How does a small protein hold on to a helical surface that is partly oily and partly charged? The target, an Hpt domain-containing protein from Aureimonas, offers leucine, isoleucine, valine and alanine side chains alongside polar and acidic ones. A binder has to fit the nonpolar surface without stranding the polar groups it displaces from water.

The target sequence is MTRSATALKMSATKPVMPSEPRPSRTRPVDLVFLSQKTGGDRQIERDVLALLRSQVALIIQRAPHATRDEVRQMACAIRGAGRHVGAFAVADSAAELARADEAGYRTAYAAFMDELVTTADFLRSLD

The starting design, a 65-residue minibinder that meets the target with its second helix, is SEEEEDEEELEYARGKIEYYTRALKLLSKSSSSSSTILAWQVNFMLQLSIIFYRLIKRRRRRRRQ

Modelled complex:
Amino acid sequence: MTRSATALKMSATKPVMPSEPRPSRTRPVDLVFLSQKTGGDRQIERDVLALLRSQVALIIQRAPHATRDEVRQMACAIRGAGRHVGAFAVADSAAELARADEAGYRTAYAAFMDELVTTADFLRSLD
Amino acid sequence: SEEEEDEEELEYARGKIEYYTRALKLLSKSSSSSSTILAWQVNFMLQLSIIFYRLIKRRRRRRRQ
């Protein structure tokens, strides 16, 4: 009768997926996750990836000229959006930046910007 | 059920669309650079919400067939 903590936690965090041939968890966008999320709807996938590409580019352009509060706002937005679409690496770095205190901000910012560039390059490569 | 989950997702996505649309109207044509950045972020969230709203509706349509 009780939920198995192990089984339910596994199903809540990771649905069953086929083995990936050569992936790493550090890939900027998990295209298998996105395809499963969209049910293979190629038009929706294309729209999501184009939107993500434009927003990542915008943040890269604007963040160096923004206040820390504005950068944290950008991070919160991309964290939520990234998790919905499979951009987990940038979402994770965004979460770290959004939660960073004064001492950790610069390190988290650098990691976030590096991940944004990596994600932008990946998205450009899909053209 | 899957249909009840779709309905909840639709309601949530529609609520976000309404929220971000209202937020954009409040941020319209401010001369502040902070307002410009916020407007771009809100538009991003709006567009994503619209995309997923369309997805849920298309999936629901398929399930009813």

Nothing here is measured in a laboratory: every structure and every effect on binding is computed. Each candidate is made from, and compared with, the reference, meaning the best design so far.

The binder's Q41 hydrogen-bonds to the backbone of target Q73 and lies against target M74. Does Q41M leave binding better or worse than in the reference?

Prediction: Worse. The model cannot place this candidate on the target with confidence. Methionine is similar in length to glutamine but has no amide, so the position may prefer a polar side chain.

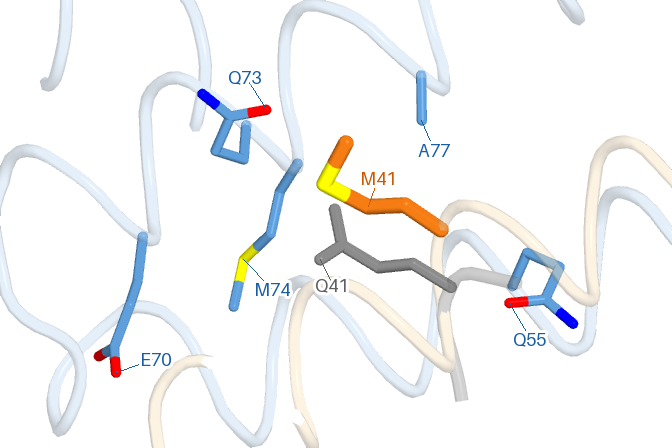
Q41M near target Q73, M74 and A77, with the old side chain gray, the new one orange and target residues blue. Throughout, dashed lines are the polar contacts of just the one model drawn; the text follows the consensus of the predictions, so the two can differ.

The binder's W40 rests on target L58, and its L48 on target L51 and A81. If it carried W40I and L48F, would binding get stronger?

Prediction: No, it would weaken, and no reliable pose emerges. Isoleucine offers less surface than tryptophan, while phenylalanine may crowd the space that leucine fills. Either mutation could be responsible.

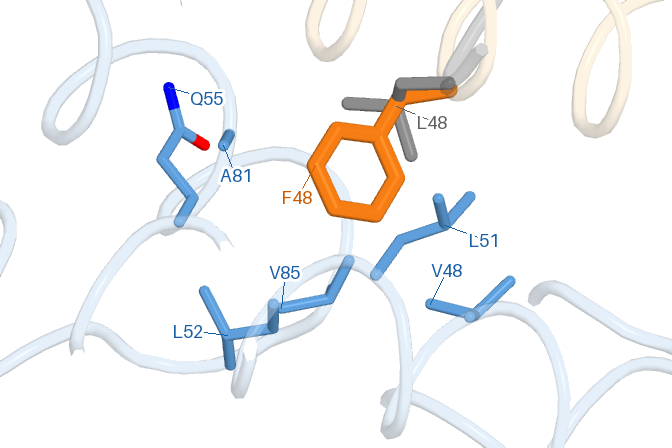
L48F near target V48, L51, A81 and V85.

The binder's I37 touches target E70 and M74, while its F52 touches target K37 and V85. Hypothetically, would I37V with F52K make binding worse or better?

Prediction: Worse, with the binder's placement uncertain. Lysine would replace an aromatic ring with a positive charge beside the target's own lysine, a plausible cost, though the shortening at position 37 may also contribute.

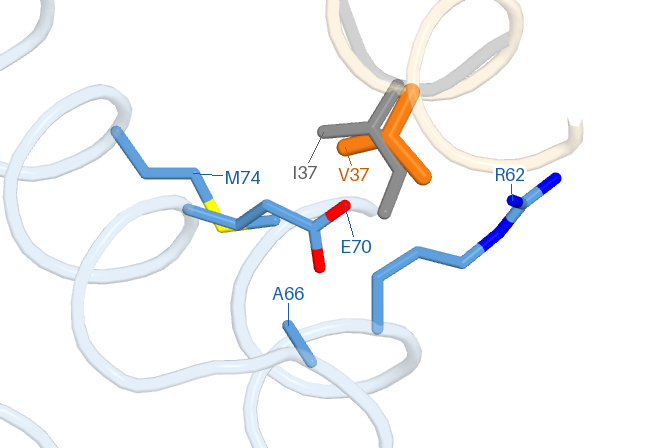
I37V, overlaid on the earlier design's pose, near target E70 and M74.

The binder's F44 nestles among target L51, Q55, I78 and A81, and its Q41 bonds to the backbone of target Q73. With Q41Y and F44S, is binding increased, decreased or unchanged?

Prediction: Decreased. No convincing complex forms in the model. Serine would probably leave the phenyl ring's space largely empty, but its effect cannot be separated from that of the bulky tyrosine.

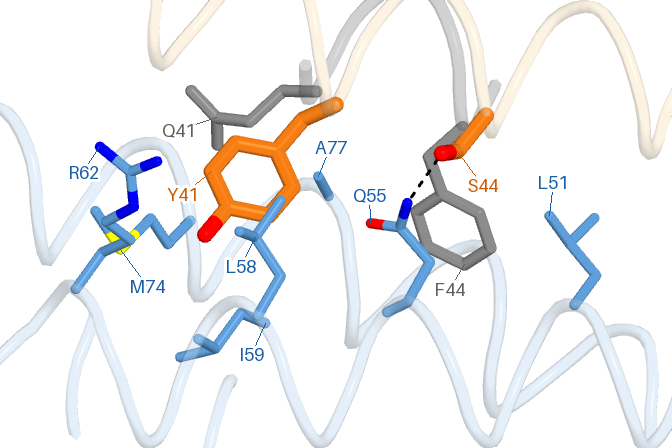
Q41Y and F44S near target L51, Q55, M74 and A77.

The binder's L48 sits against target L51 and A81. Does L48N on its own leave binding better or worse?

Prediction: Worse, and the pose is in doubt. Asparagine is roughly leucine's shape, but its amide needs hydrogen-bond partners, which these nonpolar side chains cannot supply. That mismatch is the likely cause.

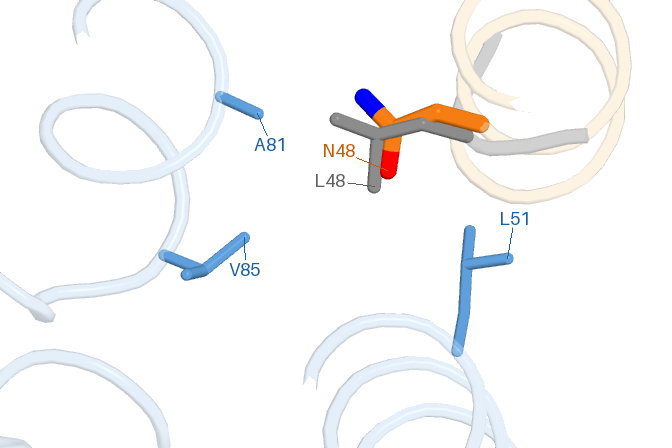
L48N, overlaid on the earlier design's pose, near target L51, A81 and V85.

The binder's L55 leans on target T38 and I44. If the binder carried L55A, would binding get stronger?

Prediction: No, it would weaken. Alanine keeps only a methyl group and is comfortable in a helix. With no dependable pose to inspect, the contacts do not explain the loss.

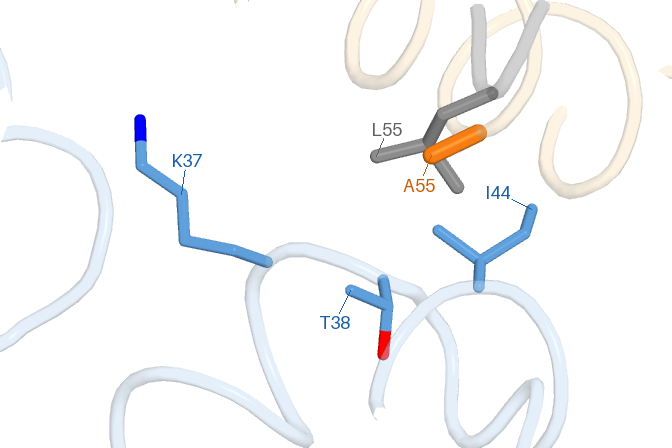
L55A near target K37, T38 and I44.

The binder's L38 only grazes target Q73, whereas its R58 forms a salt bridge with target D41. Would L38V with R58F make binding worse or better?

Prediction: Worse, without a well-defined placement. Phenylalanine cannot pair with an aspartate's charge, which makes it the natural suspect. However, valine also suits a helix less well than leucine does.

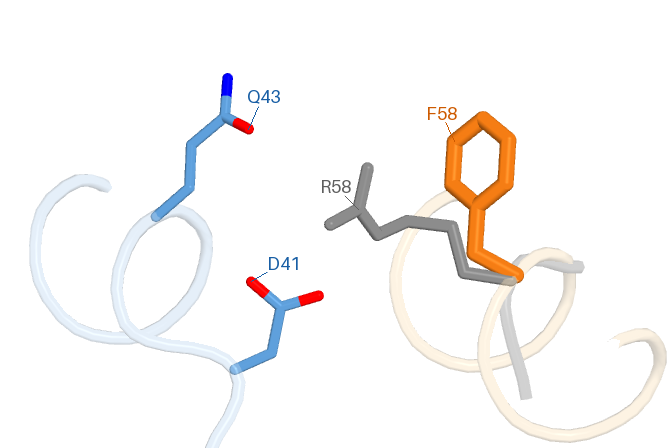
R58F, overlaid on the earlier design's pose, near target D41 and Q43.

The binder's F44 meets target L51, Q55, I78 and A81, and its L55 meets target T38 and I44. How would you classify binding with F44L and L55Q: increased, decreased or unchanged?

Prediction: Decreased, and again the model settles on no trustworthy pose. Leucine stays hydrophobic but may fill the ring's space poorly, while glutamine brings an amide toward target I44. Neither effect is isolated.

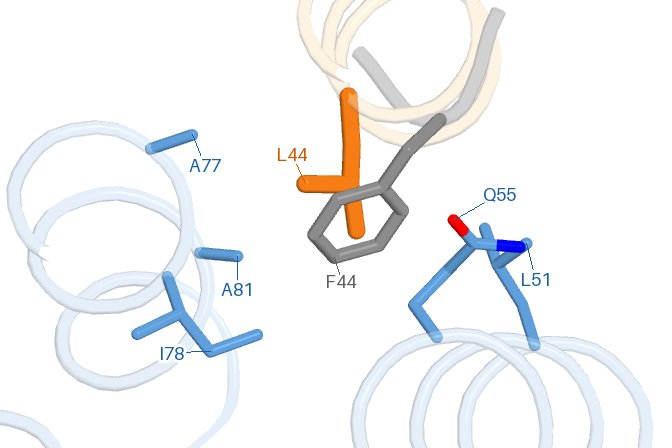
F44L near target L51, Q55, I78 and A81.

The reference is still the starting design, with L55 against target T38 and I44. Does L55G leave binding better or worse?

Prediction: Far better, and this candidate becomes the reference. G55 only brushes target I44, but the binder's L48 now also reaches target V48 and V85. Removing the side chain may let the helix settle more snugly. Since alanine fares worse than leucine, a simple rule that smaller is better does not hold, and the contacts leave that difference unexplained.

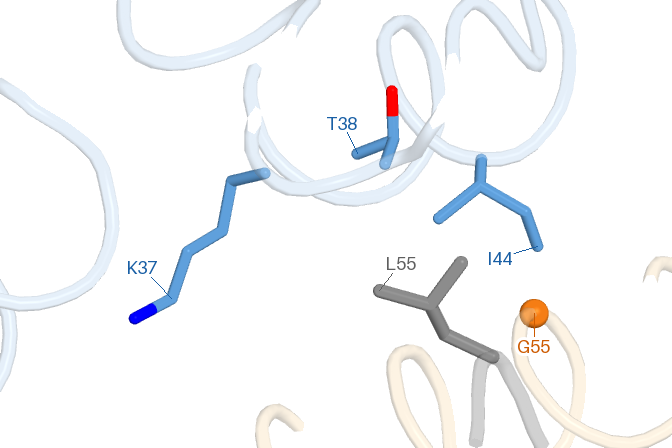
L55G near target K37, T38 and I44.

In the new reference, the binder's I37 touches target E70, and its E2, in the first helix, has no lasting target contact. With E2D and I37T, would binding get stronger?

Prediction: No, it would weaken. D2 stays clear of the target, and T37 lies against target Q73. The binder's M45 gains target H84, and its F52 gains T38 and I44. Meanwhile, binder Q41, F44 and L48 lose their packing with target Q73, I78 and A81, respectively. This suggests a shift that loosens the central fit, though neither mutation can be singled out.

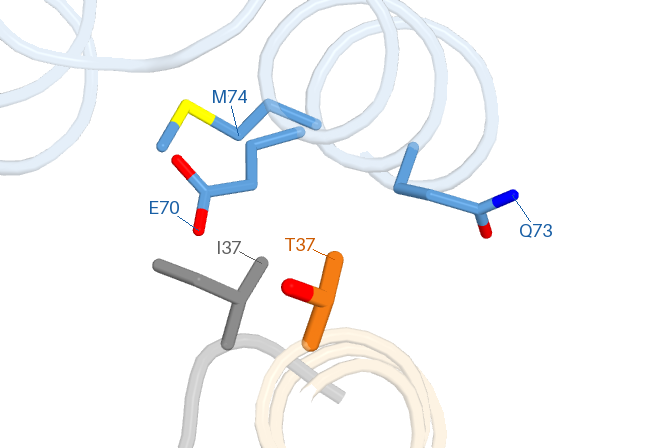
I37T near target E70, Q73 and M74.

The binder's R58 pairs with target D41 and also lies along target I44. Hypothetically, would R58K make binding worse or better?

Prediction: Far worse. K58 touches D41 and keeps the salt bridge, but the contact with I44 disappears. Charge alone seems insufficient: arginine's longer reach and flat guanidinium group may let it serve both neighbours at once.

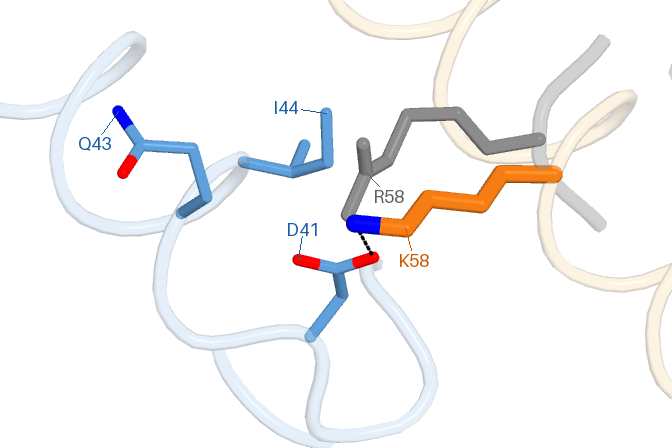
R58K near target D41, Q43 and I44.

The binder's R54 forms a salt bridge with target D47 and rests on target I44. Under R54H, is binding increased, decreased or unchanged?

Prediction: Greatly decreased. H54, shorter and mostly neutral, keeps no steady hold on the target. The binder's R58 abandons target D41 and I44 to pair with D47, and its F52 moves from target V85 to T38 and I44. Losing one charge pair appears to disturb this whole end of the interface.

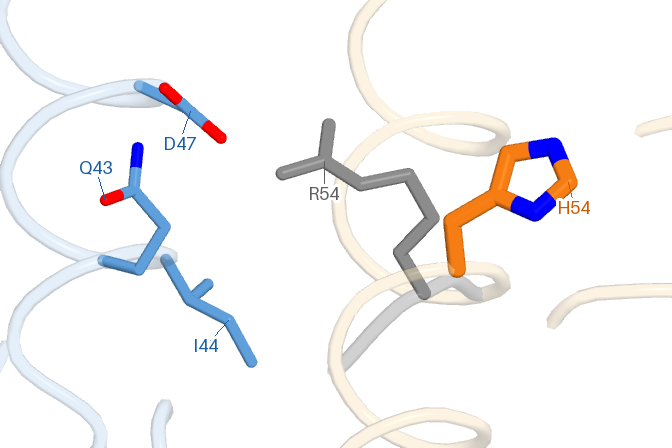
R54H near target Q43, I44 and D47.

The binder's F44 occupies the space lined by target L51, Q55, I78 and A81. Does F44Y leave binding better or worse?

Prediction: Far worse, with no credible pose. Tyrosine adds only a hydroxyl, so the likely reading is that this mostly nonpolar space lacks either the room or a suitable partner for it.

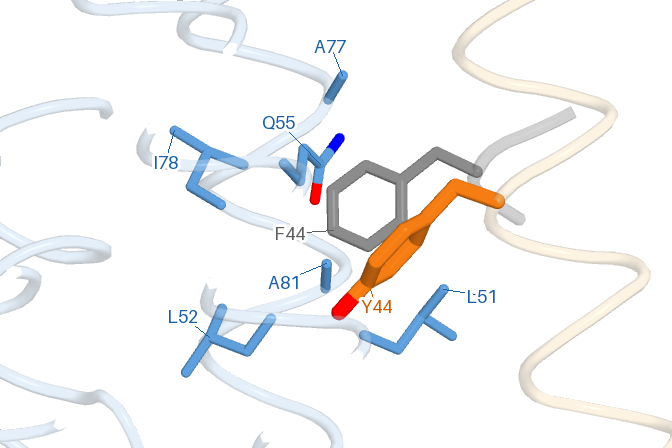
F44Y near target L51, Q55, I78 and A81.

In the current reference, the binder's W40 hydrogen-bonds to target Q55 and spreads over Q55, I59, M74 and A77. If the binder carried W40S, would binding get stronger?

Prediction: No, it would weaken sharply, and the binder's position becomes uncertain. Serine can form hydrogen bonds, but it probably cannot replace the reach or the broad surface of an indole ring.

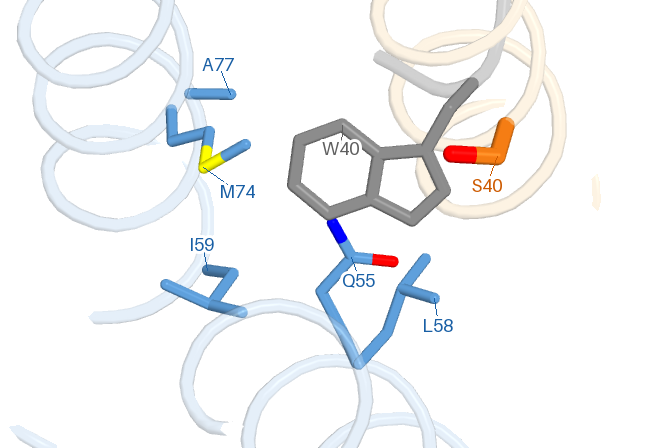
W40S near target Q55, I59, M74 and A77.

The binder's R62, near the end of the helix, makes a salt bridge with target D41. Would R62T make binding worse or better?

Prediction: Far worse. T62 makes no persistent target contact, as expected of a short, uncharged side chain. Although it sits at the edge of the interface, this charge pair appears to matter considerably.

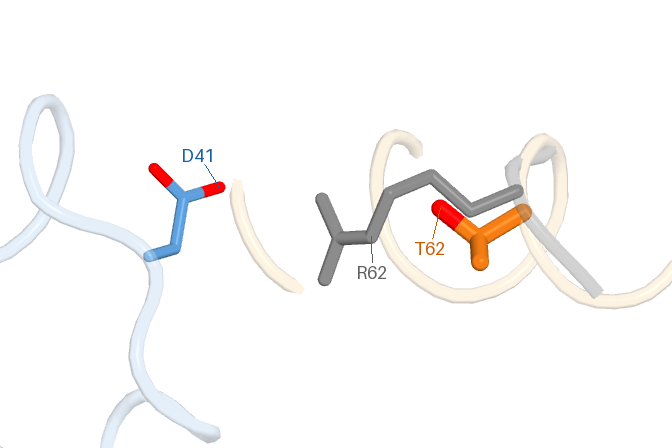
R62T near target D41.

The binder's S1, in a loop, has no steady target contact. Its Q41 bonds to the backbone of target Q73 and touches Q73 and A77. With S1N and Q41R, is binding increased, decreased or unchanged?

Prediction: Increased, so this candidate becomes the reference. N1 remains out of contact, and R41 lies against Q73 without the backbone hydrogen bond. The binder's I37 gains target M74 and its F44 gains target A77, while its W40 loses packing with target Q55 but keeps the hydrogen bond. A long, polar arginine may allow a closer fit nearby, although Q41R is never tried apart from S1N.

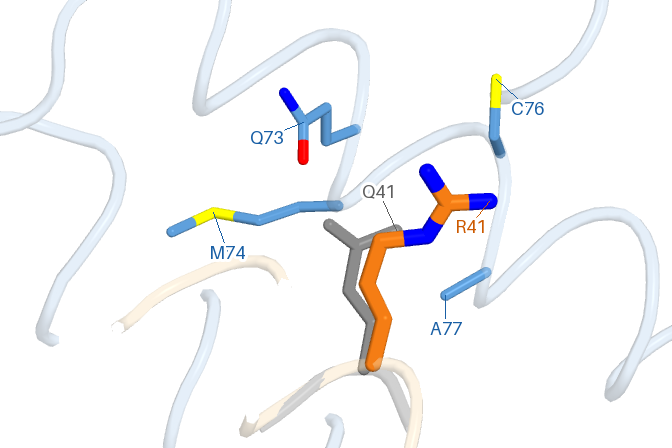
Q41R near target Q73, M74 and A77.

The best design overall carries S1N, Q41R and L55G. It is predicted to bind far better than the starting design, with a confidently modelled interface.

Its sequence is NEEEEDEEELEYARGKIEYYTRALKLLSKSSSSSSTILAWRVNFMLQLSIIFYRGIKRRRRRRRQ

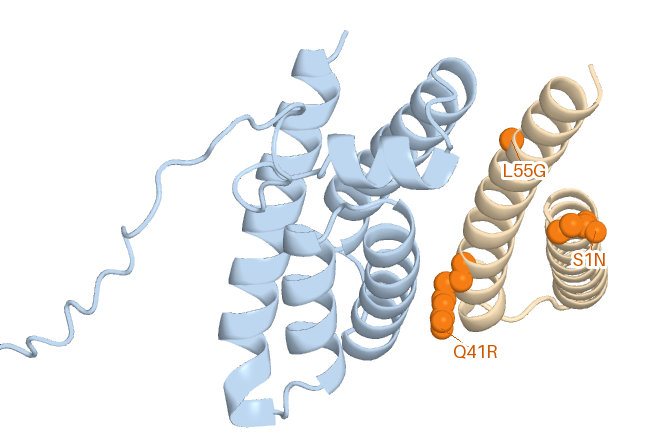
The final complex, with the target pale blue, the binder pale orange and side chains that differ from the start as orange spheres.

What, then, does this target want? The predictions favor a helix with a closely fitted hydrophobic centre: W40 against target Q55, L58, I59 and M74; F44 among target L51, A77, I78 and A81; and L48 against target V48, L51, A81 and V85. The binder's I37, Q47, I51 and F52 extend that surface, though none is tested alone. At the acidic end, the predictions favor arginines, with R54 facing target D47, and R58 and R62 facing target D41. They also favor glycine at binder position 55 and, more tentatively, a long polar residue at 41.

They argue against a small side chain at binder position 40, methionine at 41, an added hydroxyl at 44, a polar amide at 48 and alanine at 55. They also discourage replacing those arginines, even with lysine at 58, where the charge is preserved.